# Substitutions in a nanobody against a TIGR03792 family protein

The target is a TIGR03792 family protein from Erysipelotrichales.

Target sequence: MYKTYQHPQLLEILTYEVDEEYRKEYLKMDHEVWSLGESKFPGYIGKDTWISKTYPNQITHIIYWESKAAWDSIPESVIHRLHAEADQRVPKDKIKRICAYHLENELQKIIEYRNDCQLYDADDEKDC

Starting nanobody: QVQLQESGGGLVQPGGSLRLSCAASGSTISRYSIGWYRQAPGKQREPVAISYSNGDTEYAEPVKGRFTISRDNAQNKVYLQMNSLKPEDTAVYYCWLFRRRPAFDSWGQGTQVTVSS

The predicted pose of the binder on its target:
Amino acid sequence: MYKTYQHPQLLEILTYEVDEEYRKEYLKMDHEVWSLGESKFPGYIGKDTWISKTYPNQITHIIYWESKAAWDSIPESVIHRLHAEADQRVPKDKIKRICAYHLENELQKIIEYRNDCQLYDADDEKDC
Amino acid sequence: QVQLQESGGGLVQPGGSLRLSCAASGSTISRYSIGWYRQAPGKQREPVAISYSNGDTEYAEPVKGRFTISRDNAQNKVYLQMNSLKPEDTAVYYCWLFRRRPAFDSWGQGTQVTVSS
Repeated sequence: MYKTYQHPQLLEILTYEVDEEYRKEYLKMDHEVWSLGESKFPGYIGKDTWISKTYPNQITHIIYWESKAAWDSIPESVIHRLHAEADQRVPKDKIKRICAYHLENELQKIIEYRNDCQLYDADDEKDC
Repeated sequence: QVQLQESGGGLVQPGGSLRLSCAASGSTISRYSIGWYRQAPGKQREPVAISYSNGDTEYAEPVKGRFTISRDNAQNKVYLQMNSLKPEDTAVYYCWLFRRRPAFDSWGQGTQVTVSS
């Protein structure tokens, strides 16, 4: 039996720029290190990854969490180990963070509208 | 953006000591985990010491008992006291500010430590 979550209370939206020569390895590393590593913890729902044809070096992740508390609950020691593992695959100086948002607090999906993701910024991760 | 600058490296004889410093600007460090990495020639970069945001510390096995990480939140600095240095500690030492997600601006440019007779 598996847990069914009806809707997230946090969307984490990240856009990175990765040089062409690292792009394929970045995608593999992101799945194998970050997605698999975080999916073991309660409250991780899922992740969509998008690549723009117009800006093909830019990779956008939309990560769905049950809540901000779930996002915050992963121990720092785990996050540090994930960083160390990721850096061995694609060094951090090859990954430029363009944008980081948290869309949170009693989220409501408007099916007929495309919402602008600039409604709220994450605390110390406000880059947009 | 946060900018990090390492200092305090140099040439020292085996058994000697050095104190590395990491100065941060652009944000306060009190809410972040901050640590030190090192990279020896021909080797992968490896973690050395981490000061977690909750006050806990963690050390790599080869440096336990010899290195001490500490903070000065008022001056926005982190230190690495390195005692009983060995030739194997020779590396470029990097300070990095731990973010939940990777960021290019979360680590410094490095300071060279050389331990030789």

All structures are computer models, and the binding effects are predicted from them rather than measured.

## Design 1: p.Arg101Leu/p.Pro102Ile/p.Ala103Met

In the binder's CDR3 loop, Arg101 forms salt bridges with target Glu12 and Glu38, Pro102 rests against target Trp34 and His83, and Ala103 grazes target Arg97.

Predicted affinity falls relative to the starting nanobody, which remains the current lead. The variant cannot be placed reliably, though losing the salt bridges may contribute.

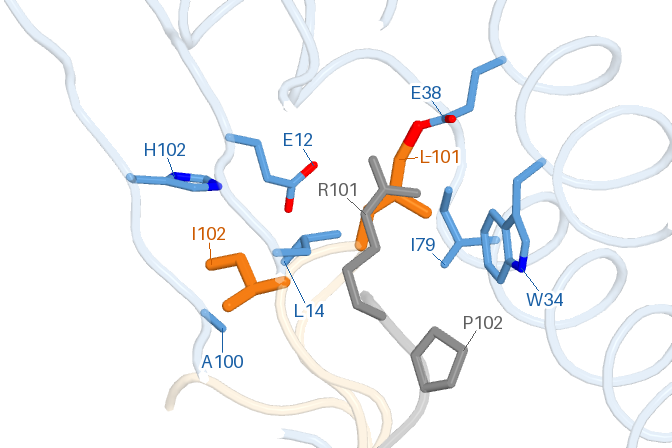
Binder p.Arg101Leu/p.Pro102Ile, with old side chains gray, new ones orange, and target residues including Glu12, Trp34 and Glu38 blue. In every panel, a dashed line is a polar contact in that particular model; some don't hold up in repeat predictions, and the text doesn't count them.

## Design 2: p.Ser33Ala/p.Tyr52Asp/p.Ser53Arg

Binder Ser33 in CDR1 and Ser53 in CDR2 hydrogen-bond to Glu76 on a target helix, while binder Tyr52 lies against target Glu76 and Ser77.

Predicted binding is essentially unchanged, and the substitutions are not kept. Ala33 meets target His80, and Arg53 forms a salt bridge with target Glu76. Asp52 puts a negative charge beside that same glutamate, so attraction and repulsion may cancel.

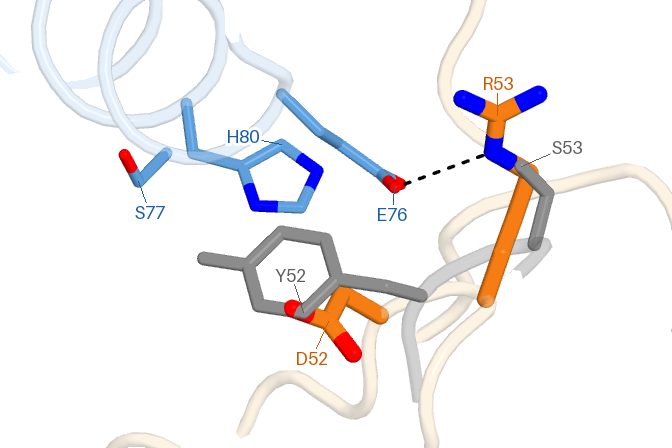
Binder p.Tyr52Asp/p.Ser53Arg with target Glu76, Ser77 and His80.

## Design 3: p.Ala103Met/p.Asp105Glu

In CDR3, Ala103 only brushes target Arg97, and Asp105 has no consistent partner.

The pair is computed to be unfavorable. No dependable binding geometry emerges, so contacts cannot explain the result.

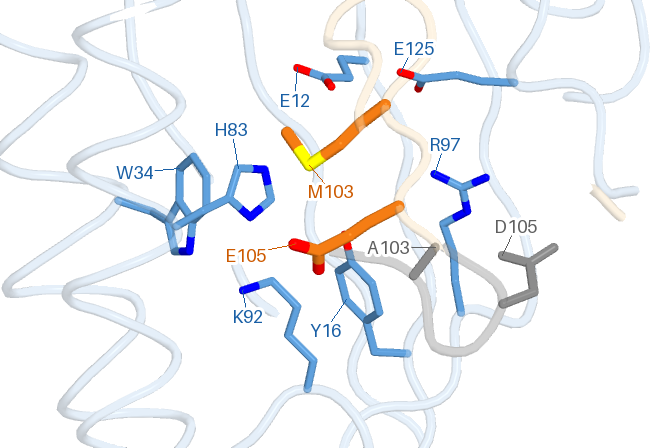
Binder p.Ala103Met/p.Asp105Glu laid onto the earlier pose, with target Trp34, Lys92 and Arg97.

## Design 4: p.Pro102Ile/p.Asp105Glu

Binder Pro102 sits against target Trp34 and His83, while binder Asp105 makes no lasting contact.

Predicted affinity rises sharply, and this design becomes the current lead. The binder shifts, setting Ile102 against target strand residues Arg97 and Ala100, and Glu105 against target Lys92. Binder Tyr52 gains a hydrogen bond to target His80, and binder Arg99 a salt bridge with target Asp72, while binder Arg101 trades its glutamate partners for target Asp30.

Removing the rigid proline may let the loop settle better, although neither substitution is tested alone. Each previously came with p.Ala103Met, suggesting that methionine was a burden in those combinations.

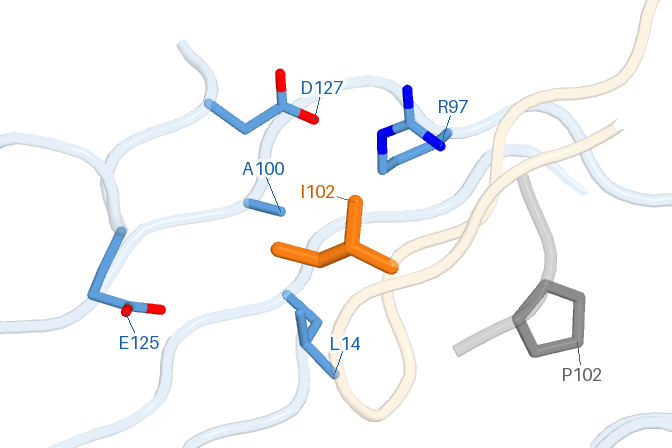
Binder p.Pro102Ile with target Leu14, Arg97 and Ala100, the old binder laid onto the new pose.

## Design 5: p.Ser53Thr/p.Arg101Leu

Binder Ser53 hydrogen-bonds to target Glu76. Binder Arg101 now pairs with target Asp30, hydrogen-bonds to target Tyr26 and touches target Leu14 and Trp34.

Predicted binding is greatly reduced. Thr53 preserves the serine's bonds, but Leu101 merely leans on target Trp34 and Glu38. The binder moves, and its Arg99 leaves target Trp71 and Asp72. The lost polar contacts apparently go uncompensated here.

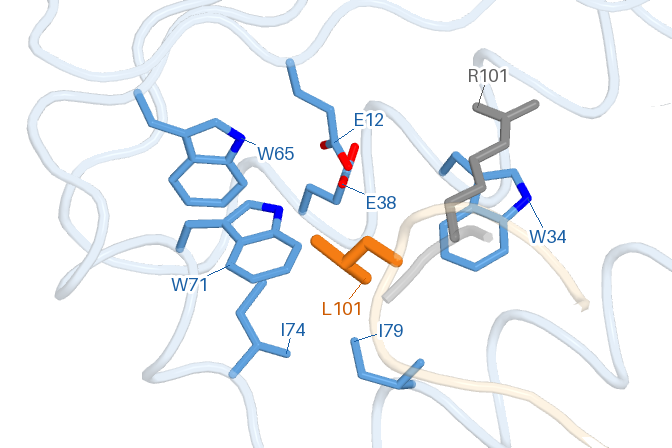
Binder p.Arg101Leu with target Trp34, Glu38 and Trp71.

## Design 6: p.Trp96Thr/p.Arg100Ile/p.Glu105Asn

In CDR3, Trp96 covers target His80 and His83, and Glu105 touches target Lys92. Binder Arg100 forms a salt bridge with target Glu38, hydrogen-bonds to the backbone of target Trp71, and lies along that residue and target Ile79.

The combination is predicted to be severely damaging, with no trustworthy placement. Isoleucine cannot reproduce arginine's polar bonds, and threonine offers far less surface than tryptophan, so either could be responsible.

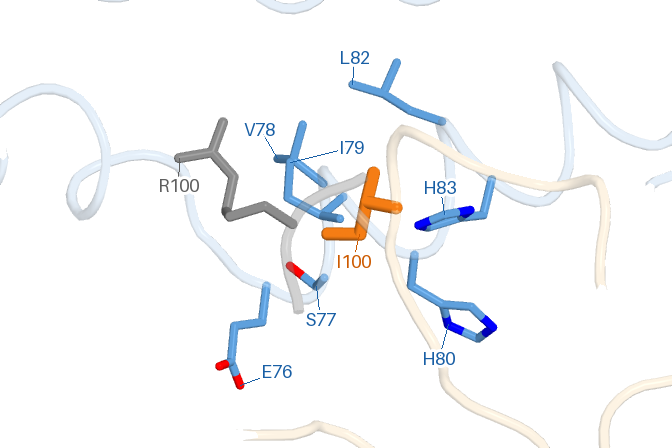
Binder p.Arg100Ile laid onto the earlier pose, with target Glu76, Ile79 and His83.

## Design 7: p.Asn54Trp/p.Arg100Asn/p.Ala103Gly

Binder Asn54 in CDR2 skims target Glu76, binder Arg100 links target Glu38 and Trp71, and the backbone of binder Ala103 hydrogen-bonds to target Arg97.

Predicted affinity falls steeply, and the binder's position is uncertain. Asparagine is probably too short to stand in for Arg100 and lacks its charge, while glycine may loosen the loop.

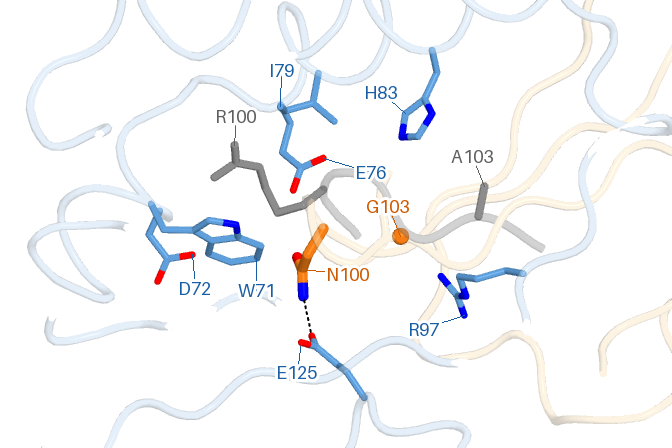
Binder p.Arg100Asn/p.Ala103Gly with target Trp71, Ile79 and Arg97.

## Design 8: p.Ser53Lys/p.Arg100Tyr/p.Ala103Ser

Binder Ser53, Arg100 and Ala103 make polar contacts with target Glu76, Glu38 and Arg97, respectively.

This design is computed to be strongly unfavorable and yields no reliable complex. One plausible reason is that tyrosine supplies bulk but no positive charge for target Glu38.

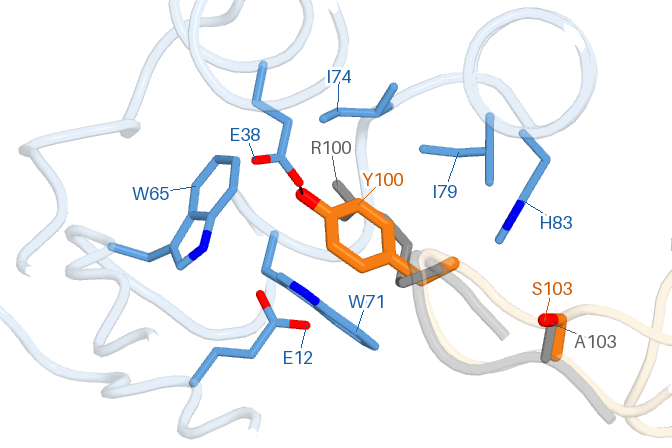
Binder p.Arg100Tyr/p.Ala103Ser with target Glu38, Trp71 and Ile79.

## Design 9: p.Tyr32Leu/p.Phe98Tyr/p.Arg100Lys

Binder Tyr32 in CDR1 has no stable partner. In CDR3, Phe98 nestles among target Ile79, His80 and His83, and Arg100 engages target Glu38, Trp71 and Ile79.

Predicted binding is much reduced. Leu32 stays unengaged, Tyr98 loses target Ile79, and Lys100 only touches target Trp71. Charge alone seems insufficient, perhaps because lysine lacks arginine's reach and flat hydrogen-bonding head, though the other substitutions may share the blame.

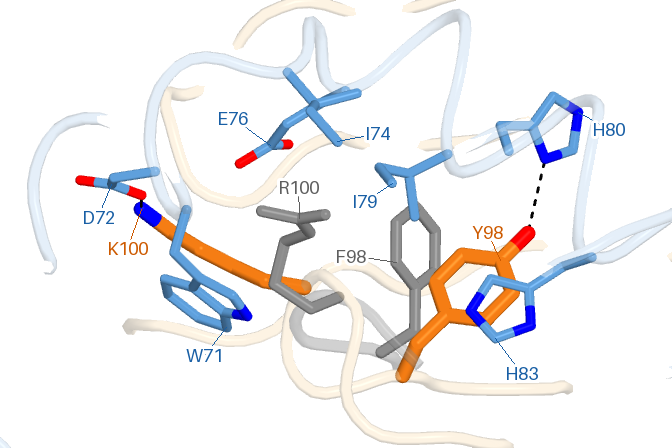
Binder p.Phe98Tyr/p.Arg100Lys with target Trp71, Ile79, His80 and His83.

## Design 10: p.Ser53Met/p.Asn54Tyr/p.Phe98Val

Binder Ser53 bonds to target Glu76, which binder Asn54 just reaches. Binder Phe98 contacts target Ile79, His80 and His83.

The substitutions are predicted to be highly damaging, leaving the geometry unresolved. Valine may be too small to cover the helix face, and methionine lacks serine's hydroxyl.

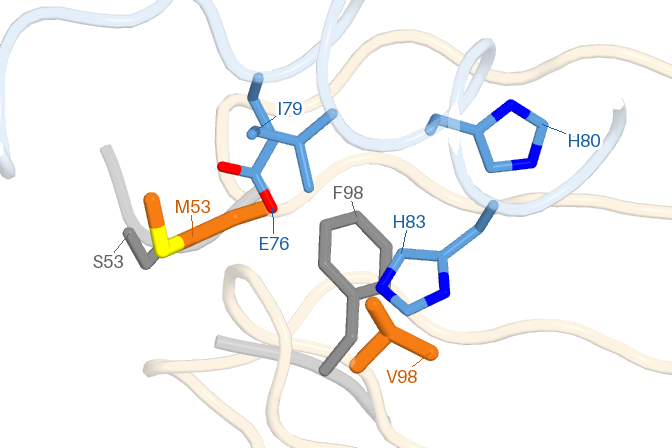
Binder p.Ser53Met/p.Phe98Val with target Glu76, Ile79, His80 and His83.

## Design 11: p.Arg100Gly/p.Ile102Tyr/p.Ala103Tyr

In CDR3, Arg100 holds target Glu38, Trp71 and Ile79, Ile102 rests on target Arg97 and Ala100, and Ala103 bonds through its backbone to target Arg97.

Predicted affinity falls. Gly100 keeps only a backbone hydrogen bond to target His83. Tyr102 retains the isoleucine's partners, and Tyr103 adds contact with target His83 and Lys92, which may partly offset the missing arginine.

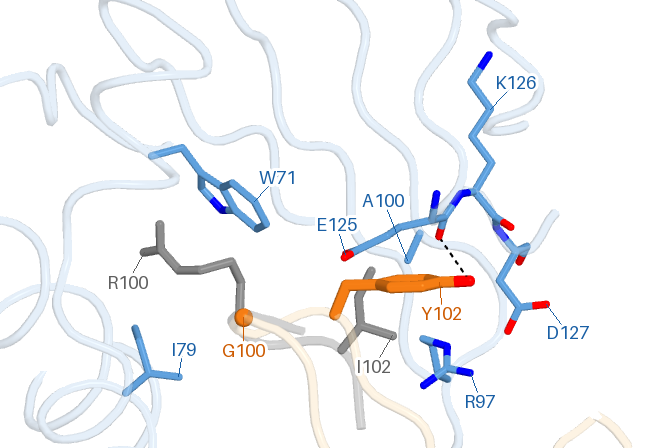
Binder p.Arg100Gly/p.Ile102Tyr with target Trp71, Ile79, Arg97 and Ala100.

## Design 12: p.Ile50Gln/p.Arg101Ile

Binder Ile50 in CDR2 touches target His80, and binder Arg101 bonds with target Tyr26 and Asp30.

The pair is computed to be unfavorable. Gln50 adds a hydrogen bond to target His80, and Ile101 moves to target Trp71. However, binder Ser33 releases target Glu76 and binder Arg99 releases target Trp71 and Asp72, losses that may outweigh the gains.

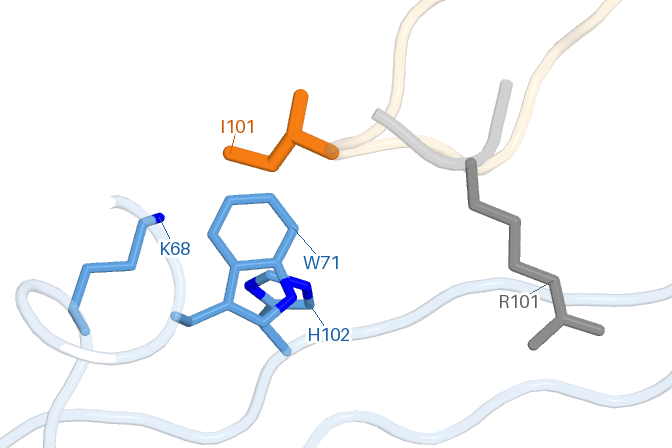
Binder p.Arg101Ile with target Lys68, Trp71 and His102, the old binder laid onto the new pose.

## Design 13: p.Arg31Lys/p.Ile50Met/p.Arg99Glu

Binder Arg31 in CDR1 grazes target Glu125, and binder Ile50 meets target His80. Binder Arg99 lies on target Trp71 and forms salt bridges with target Asp72 and Glu125.

Predicted affinity falls by a wide margin. Met50 still meets target His80, but Lys31 and Glu99 find no lasting partner, and the pose changes. Reversing the charge at position 99 probably turns attraction to the acidic residues into repulsion.

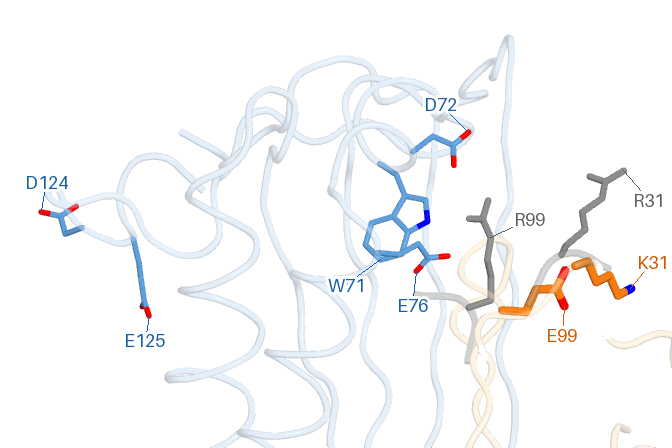
Binder p.Arg31Lys/p.Arg99Glu with target Trp71, Asp72 and Glu125.

## Design 14: p.Ser33Met/p.Arg101Leu/p.Phe104Tyr

Binder Ser33 hydrogen-bonds to target Glu76, and binder Phe104 leans on target Arg97. Binder Arg101 pairs with target Asp30 but sits near the like charge of target Lys47.

Predicted binding is improved, making this the current lead. In a shifted pose, Met33 spreads across target Glu76, Ile79 and His80, Leu101 meets target Trp71 and His102, and Tyr104 scarcely reaches target Arg97. Binder Arg99 again loses target Trp71 and Asp72.

Because Leu101 also appears in design 5, it is unlikely to explain the gain alone. Methionine's broader contact with the helix may supply the missing compensation, but its effect is not isolated.

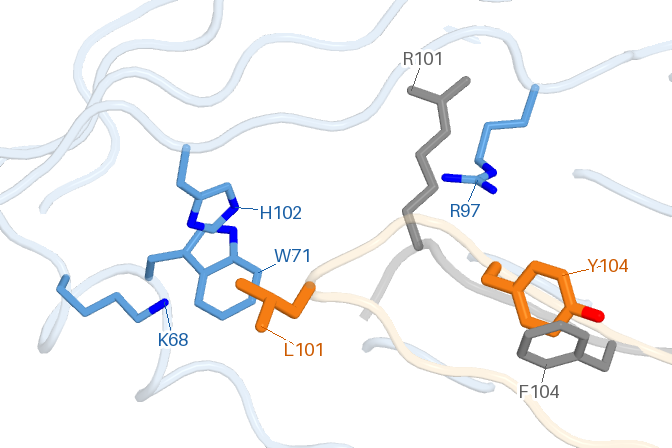
Binder p.Arg101Leu/p.Phe104Tyr with target Trp71, Arg97 and His102, the old binder laid onto the new pose.

## Design 15: p.Trp96His/p.Arg100Ile

In the current lead, Trp96 still covers target His80 and His83, and Arg100 still engages target Glu38, Trp71 and Ile79.

The pair is predicted to be very damaging, and no convincing arrangement is found. As in design 6, a smaller side chain at 96 and the loss of arginine's bonds are likely causes that cannot be separated.

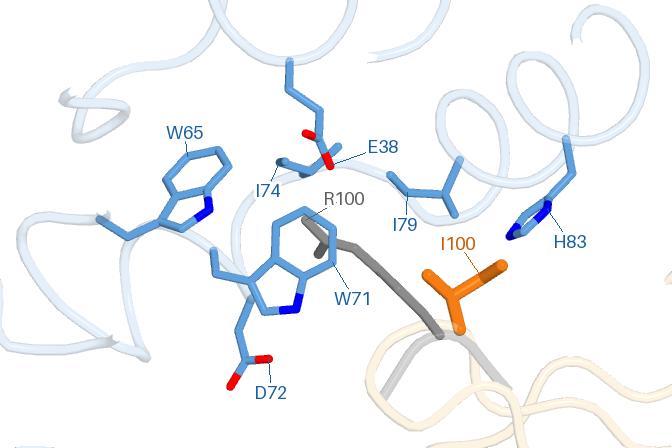
Binder p.Arg100Ile with target Glu38, Trp71 and Ile79.

## Design 16: p.Ile50Leu/p.Leu101Ile/p.Ala103Met

Binder Ile50 touches target His80, binder Leu101 touches target Trp71 and His102, and binder Ala103 sits against target Arg97.

The substitutions are predicted to be tolerated, with no clear gain, and are not carried forward. Leu50 and Ile101 keep the same partners. Met103 reaches target Leu14 and Trp34, but binder Tyr52 loses target His80 and binder Trp96 loses target His83, plausibly an even trade. Set beside designs 1 and 3, this suggests that room for Met103 depends on the surrounding loop.

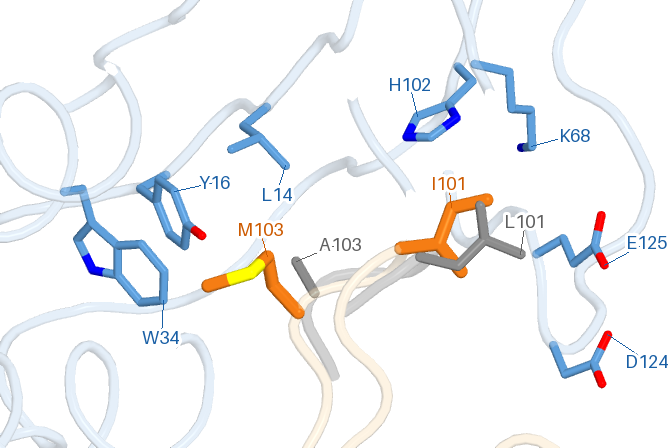
Binder p.Leu101Ile/p.Ala103Met with target Leu14, Trp34 and His102.

## What this target wants from a binder

Design 14 is the best overall, carrying p.Ser33Met/p.Arg101Leu/p.Pro102Ile/p.Phe104Tyr/p.Asp105Glu. Its predicted binding is greatly improved over the start, and its interface is modelled with moderate confidence.

Final nanobody: QVQLQESGGGLVQPGGSLRLSCAASGSTISRYMIGWYRQAPGKQREPVAISYSNGDTEYAEPVKGRFTISRDNAQNKVYLQMNSLKPEDTAVYYCWLFRRLIAYESWGQGTQVTVSS

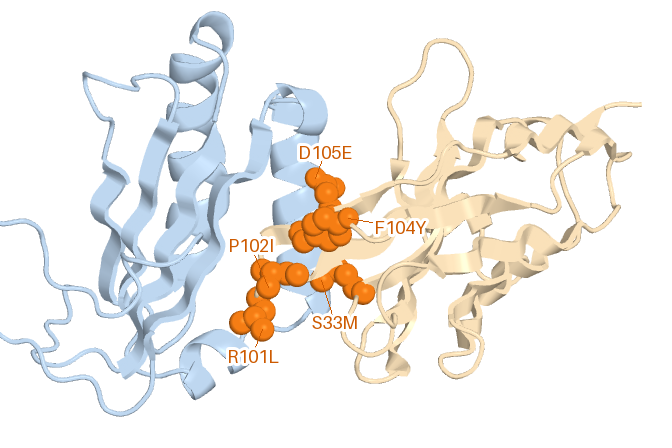
The whole final complex, with the target pale blue, the binder pale orange, and side chains that differ from the start as orange spheres.

The predictions most consistently favor arginine at binder position 100, joining target Glu38, Trp71 and Ile79. Every design that replaces it, even with lysine, has lower predicted affinity, although each also carries other substitutions.

Along the target helix from Glu76 to His83, they favor aromatic and nonpolar cover from binder Trp96, Phe98, Tyr52, Met33 and an aliphatic residue at 50, with binder Ser53 offering hydrogen bonds to target Glu76. In CDR3, they favor Ile102 together with Glu105, facing target Arg97 and Lys92. Leucine or isoleucine at binder position 101 suits target Trp71 and His102, but only in the designs that also carry Met33 and Tyr104.

The predictions argue against shrinking binder Trp96 or Phe98, placing an acid at binder position 99 near target Asp72, and giving up salt bridges without compensating contact elsewhere.